Scientist: A glycine, with no side chain to cover its backbone, sits in a helix of our target, a DnaD domain-containing protein from Bacillaceae. What does the surface around it want from a nanobody?

The target sequence is: MVEAKKELSLIEYCKYATPTEVLKAATNGNVRGLDMLALRMVMARNKLPVEVVNVMIVYFFKTFANTVYDRNDLLKIYDHWLKHNVQTFVQAKQMTATDIHTILKKTDPA

The starting nanobody is: ELQLVESGGGLVQAGGSLTVSCAASGSISSLALMGWSRQAPGKERELVAEIFDDGDPNYADTVKGRFTISRDNAKNTLYLQMNSLKPEDTAMYYCAAVSPSSGRGDDYDYWGQGTQVTVSG

Modelled complex:
Amino acid sequence: MVEAKKELSLIEYCKYATPTEVLKAATNGNVRGLDMLALRMVMARNKLPVEVVNVMIVYFFKTFANTVYDRNDLLKIYDHWLKHNVQTFVQAKQMTATDIHTILKKTDPA
Amino acid sequence: ELQLVESGGGLVQAGGSLTVSCAASGSISSLALMGWSRQAPGKERELVAEIFDDGDPNYADTVKGRFTISRDNAKNTLYLQMNSLKPEDTAMYYCAAVSPSSGRGDDYDYWGQGTQVTVSG
């Protein structure tokens, strides 16, 4: 069997890494205390599987790493995925197809 | 209203050491995150170091190995020990904290007025 050269995608990393490791990867090693505090807030919810939270980290920080953001927006994504019964890695991946700003605008009343 | 007052700034030669302190007007034991930021003239404010309520610290790459953050909950004081100081460390140093009841999320909630650190040479 040919040994395929495996490129570990950030999404595939979510299947076995810790949330802290995923956050570090998603921010290119630039983890700020407010990023970690946001992570601690979602982990305290303890309602979604870890691999789902890991995909959520990648999804959120793809847009917000190294920017000014509202860490409550991460909780909004968490609650949105919980409402849609996102319980598996595959379901979480499917949720990332939606533009994150679509979700945040709908949960941030004007 | 929690108030933060920095002290201990001053003039120091390159390669020297300095400790800055931040006295809080109330208990800091429940503050989830405290930190130090700095701003040099003409530059944006940048995070230097932060420390969680469990004592876990985080540092900017530019100060790693040279600076140590600590908090003394009994004295309601946050410290920044700065070693091997460089001229690039010259800035106004600000103490900051995240409120236990705030859900704002986009920055620290409380800020001090700052203490000037000047590194010559």

Colleague: The structures and binding effects here are all computed, and none of these nanobodies has been made or assayed. Numbering runs sequentially along each chain, without an antibody scheme. The starting nanobody, our first working design, cannot be placed reliably on the target.

Scientist: What does G103P, in the binder's CDR3, do?

Colleague: Predicted affinity hardly moves. Proline restricts a backbone that glycine leaves flexible, and Pro103 forms a main-chain hydrogen bond with the backbone of target Arg71. That brings no clear advantage, so Gly103 stays.

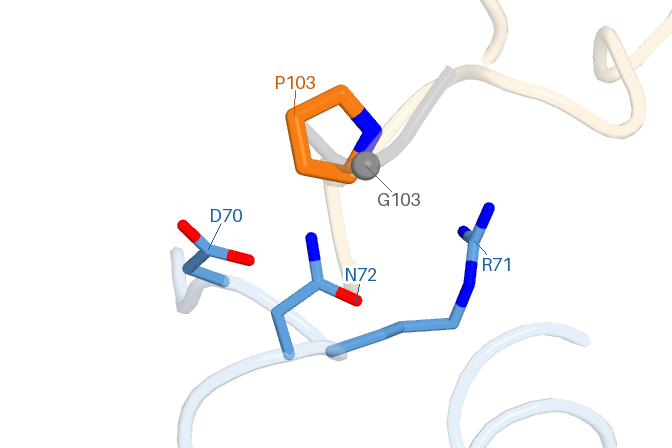
G103P near target Asp70, Arg71 and Asn72, with the old binder laid onto the new pose; in close-ups the old side chain is gray, the new one orange and target residues blue. These views use one predicted model apiece and draw its polar contacts as dashes; a bond that most other predictions lack is treated as absent in the text.

Scientist: And D53E, in CDR2?

Colleague: It is predicted to be harmless, with no gain either. Glutamate carries the same charge one carbon farther out, but finds no lasting partner on the target. The working design keeps Asp53.

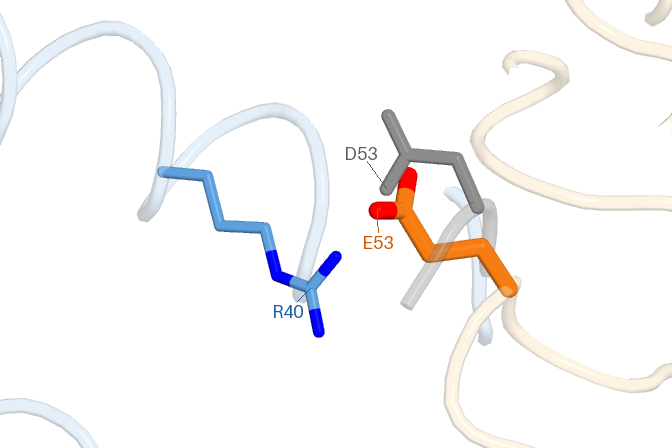
D53E, shown with target Arg40.

Scientist: D106R reverses a charge in CDR3. How does it fare?

Colleague: Predicted affinity rises. The binder now adopts a defined pose, with Arg106 against Asp70 in a target loop. A long, positive side chain plausibly suits that acidic neighbor better than another acid does. This variant becomes the working design.

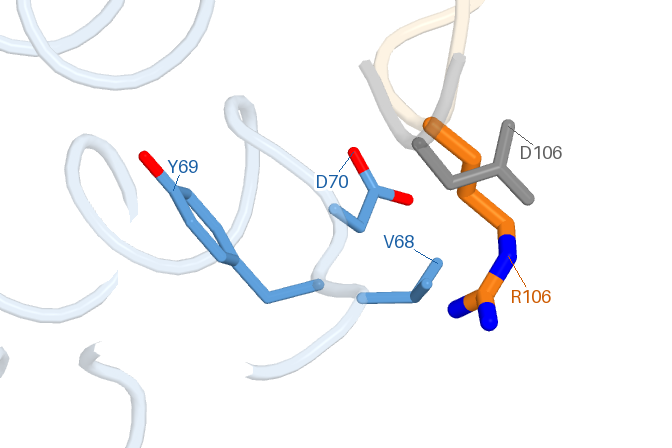
D106R with target Val68, Tyr69 and Asp70.

Scientist: What about D107E, next door?

Colleague: This replacement leaves predicted affinity about level. Asp107 only grazes target Leu34 and Arg71, whereas the longer Glu107 rests on target Val68, and binder Leu33 picks up target Leu34. The added contacts yield no evident benefit, and Asp107 remains.

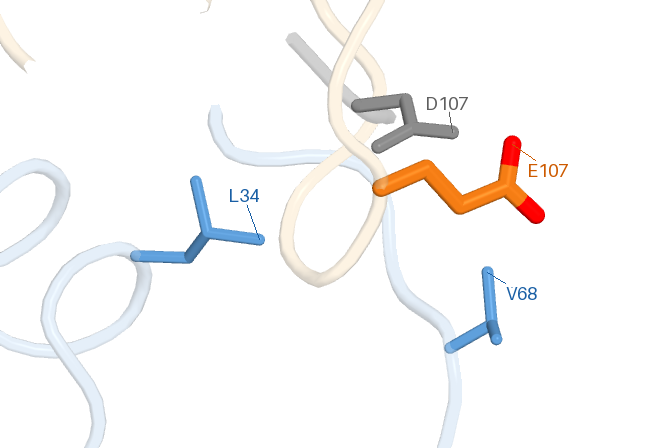
D107E with target Leu34 and Val68.

Scientist: Over in CDR1, what happens with L33T?

Colleague: Predicted affinity falls steeply. Binder Leu33 lies against Gly33 and Leu37 of the target helix, and with threonine the binder has no reliable placement. The shorter, more polar side chain probably cannot cover that nonpolar patch. Leucine stays.

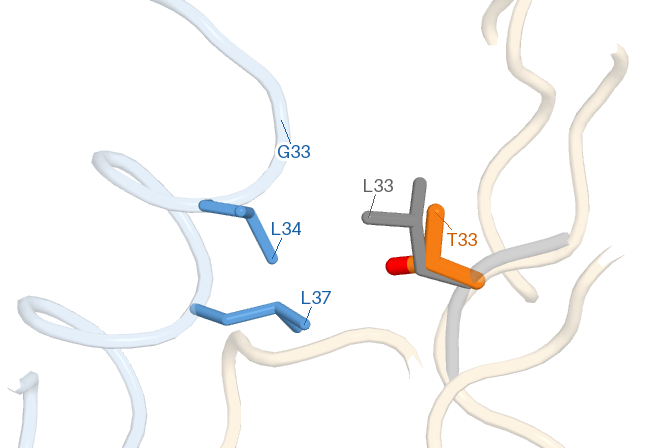
L33T laid onto the earlier design's pose, with target Gly33, Leu34 and Leu37.

Scientist: D107W puts an aromatic side chain into CDR3. What follows?

Colleague: It is predicted to be harmful. Asp107 merely brushes target Leu34 and Arg71, yet with tryptophan the whole pose becomes uncertain. Since glutamate is tolerated, the trouble may be the ring's bulk or the missing negative charge. The variant is set aside.

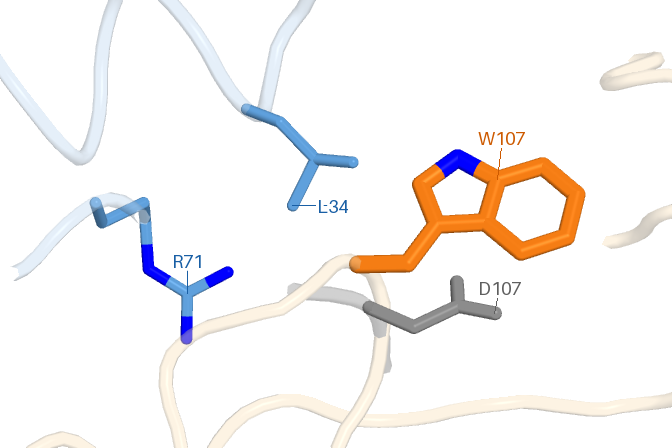
D107W with target Leu34 and Arg71.

Scientist: And shortening an acid in CDR2, with E50D?

Colleague: That is predicted to be helpful. Both acids hydrogen-bond to the backbone of target Gly33, but the surroundings shift. Binder Leu33 trades target Leu37 for Leu34, framework Leu47 meets target Arg32, and binder Arg106 adds target Val68, while binder Asp53 loses its salt bridge to target Arg40. Making the same bond with a shorter side chain may let the surfaces settle together better. Asp50 joins Arg106 in the working design.

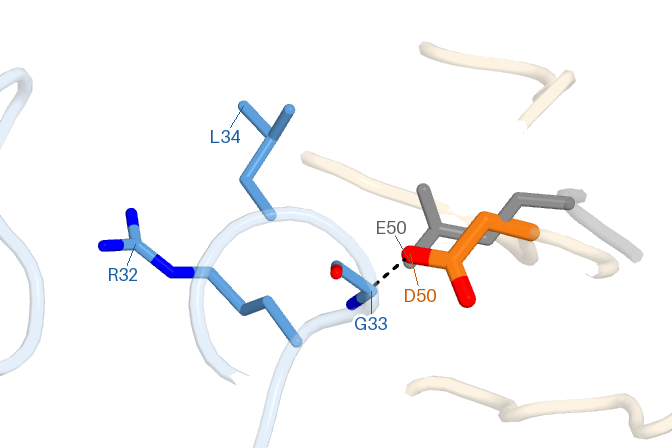
E50D with target Arg32, Gly33 and Leu34.

Scientist: On that background, how does L33N do in CDR1?

Colleague: It is predicted to be very harmful. Binder Leu33 now covers target Gly33 and Leu34, and asparagine leaves no dependable pose. Asparagine is close to leucine in size but polar, so together with threonine it suggests that this position needs a hydrophobic surface. Leu33 is retained.

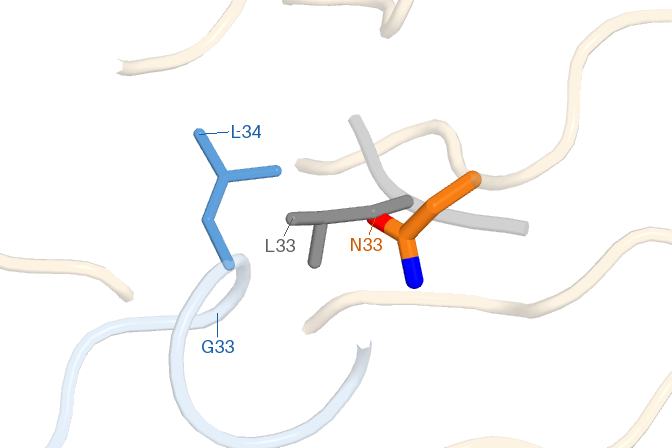
L33N with target Gly33 and Leu34.

Scientist: What comes of R106A in CDR3?

Colleague: A large fall in predicted affinity. Arg106 lies along target Val68 and Asp70, while alanine only skims the stretch from Val68 to Arg71. Binder Asp107 also leaves target Val68, and binder Asn58 loses a hydrogen bond to the backbone of target Val31. Arginine's reach, charge or both appear to matter beyond simply removing the original acid, so it stays.

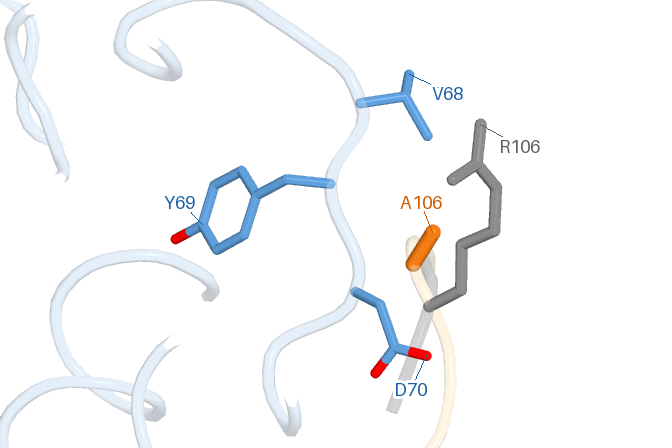
R106A with target Val68, Tyr69 and Asp70.

Scientist: G105K adds a positive charge just beside it. What is the effect?

Colleague: Predicted affinity falls. The Gly105 backbone hydrogen-bonds to target Arg71, including a link between the two main chains that Lys105 lacks. Binder Arg106 gains target Tyr69, but binder Gly103 loses its bond to target Asn72, and binder Asp107 lets go of target Val68 and Arg71. Glycine probably permits a loop shape that lysine disturbs, and it is kept.

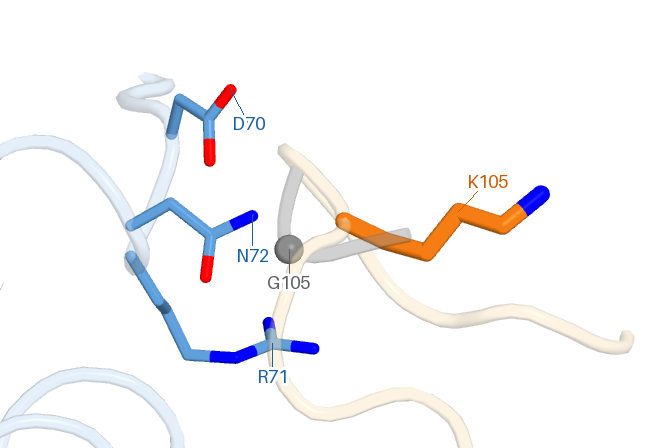
G105K with target Asp70, Arg71 and Asn72.

Scientist: Back in CDR2, what about F52L?

Colleague: Here predicted affinity rises. Phe52 touches target Gly33, Met36, Leu37 and Arg40, and leucine keeps all but Arg40, which regains its salt bridge with binder Asp53. Binder Ala32 and Leu33 also close onto target Leu37, although binder Asn58 loses its bond to target Val31. Removing the rigid ring may make room for these neighbors while preserving nonpolar cover. Leu52 is carried forward.

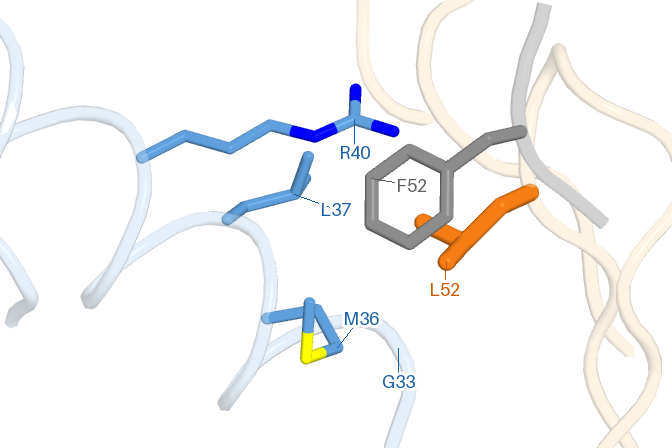
F52L with target Gly33, Met36, Leu37 and Arg40.

Scientist: How about D56S, farther along CDR2?

Colleague: The replacement is predicted to be harmless. Neither aspartate nor serine holds a steady contact with the target, which may be why losing the charge changes so little. The working design retains Asp56.

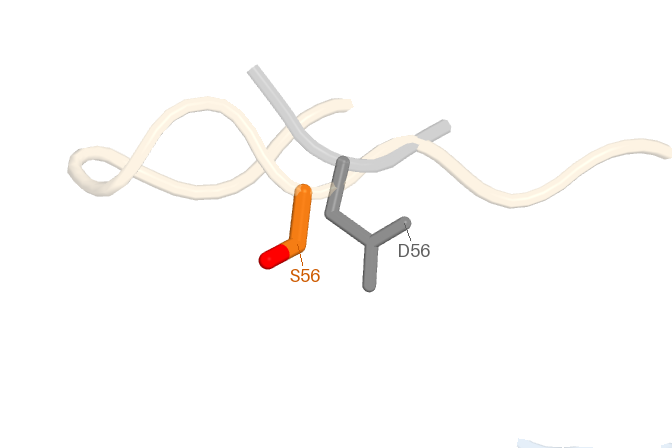
D56S, with no target residue near enough to be drawn.

Scientist: And L31F, in CDR1?

Colleague: Predicted affinity is essentially unchanged. Binder Leu31 has no persistent contact with the target, and the larger phenylalanine finds none either. The extra hydrophobic surface seems to go unused, so Leu31 stays.

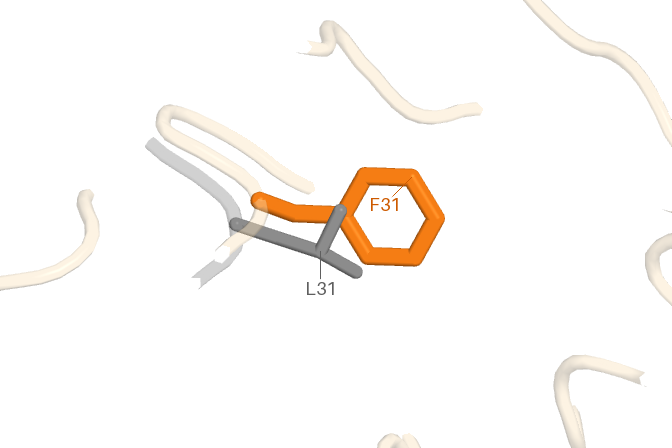
L31F, with no target residue within drawing range.

Scientist: D50Q swaps a CDR2 acid for an amide. Where does that lead?

Colleague: Predicted affinity falls sharply. Asp50 bonds to the backbone of target Gly33, whereas the glutamine variant has no trustworthy pose. Glutamate is about as long as glutamine and does make that bond in an earlier design, so the lost charge is a likely contributor. Asp50 remains.

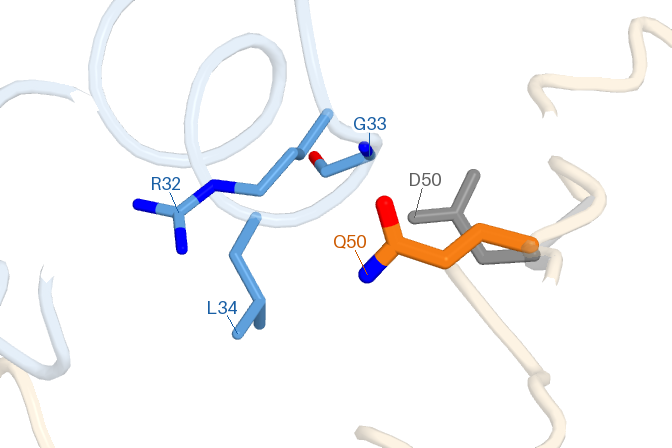
D50Q laid onto the earlier design's pose, with target Arg32, Gly33 and Leu34.

Scientist: What does Y108F do in CDR3?

Colleague: It is predicted to be harmless, though no improvement. Both rings rest on target Leu34, suggesting that the ring supplies the contact and the hydroxyl adds little. Tyr108 is left in place.

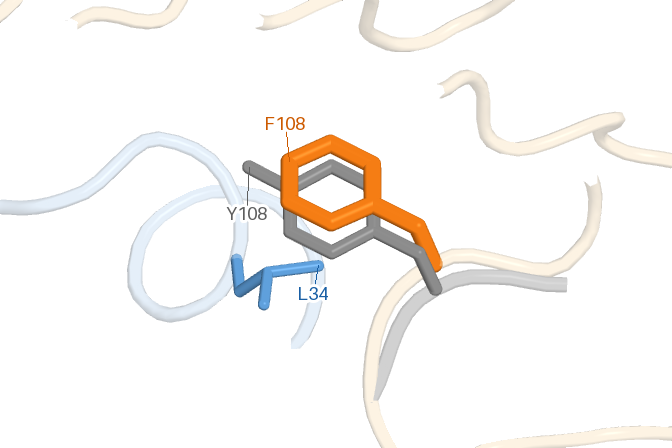
Y108F with target Leu34.

Scientist: And D50Y, in CDR2?

Colleague: That is predicted to be strongly harmful. Tyrosine gives up the hydrogen bond to target Gly33, bonding instead to the backbone of target Val31 and lying against Arg32 and Gly33. Meanwhile binder Leu47 loses target Arg32, binder Arg104 loses its backbone bond to target Arg71, and binder Arg106 loses target Val68. The ring seems to make its contacts at the expense of the wider fit. Aspartate is kept.

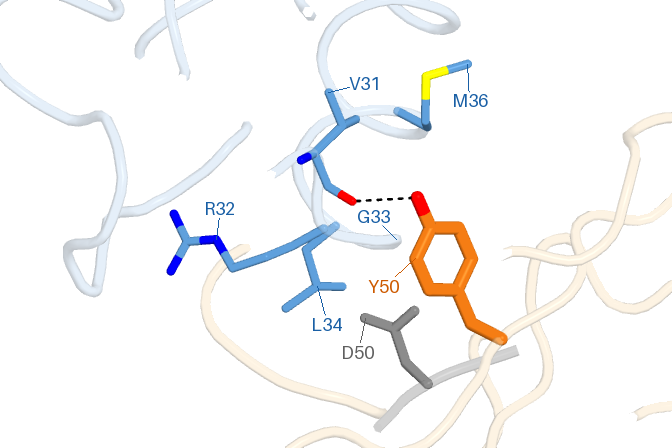
D50Y with target Val31, Arg32, Gly33, Leu34 and Met36.

Scientist: Which design comes out best overall?

Colleague: The one combining E50D, F52L and D106R. Its predicted binding is far better than that of the starting nanobody, and its interface is modelled with confidence.

Its sequence is: ELQLVESGGGLVQAGGSLTVSCAASGSISSLALMGWSRQAPGKERELVADILDDGDPNYADTVKGRFTISRDNAKNTLYLQMNSLKPEDTAMYYCAAVSPSSGRGRDYDYWGQGTQVTVSG

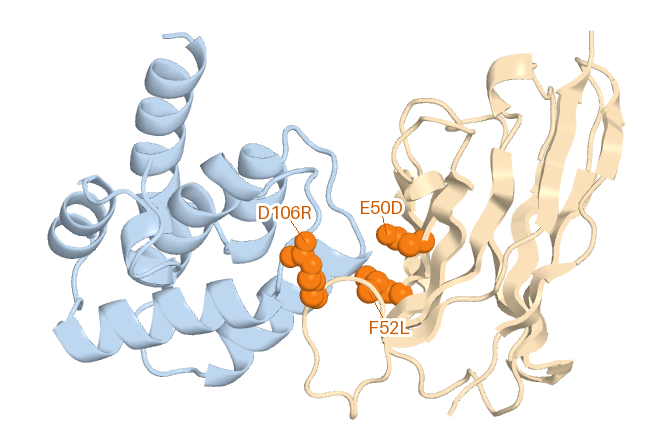
The whole final complex, with the target pale blue, the binder pale orange and side chains that differ from the start as orange spheres.

Scientist: So what does this target want from a binder?

Colleague: The predictions favor nonpolar cover over the target helix at Gly33, Leu34, Met36 and Leu37. Binder Leu33 and Leu52 provide it, supported by Ala32, Val98 and an aromatic ring at 108. They also favor a short acid at binder position 50, bonded to the backbone of target Gly33. At the edges, binder Asp53 pairs with target Arg40, and framework Leu47 leans on target Arg32.

Against the target stretch from Val68 to Asn72, they favor arginine at binder position 106 and glycine at 105, within a CDR3 whose backbone hydrogen-bonds to target Arg71 and Asn72. In the binder, they argue against polar replacements at 33, glutamine or tyrosine at 50, lysine at 105, alanine at 106 and tryptophan at 107. At 50 and 52, the preferred side chain keeps the original character, acidic or hydrophobic, in a smaller size.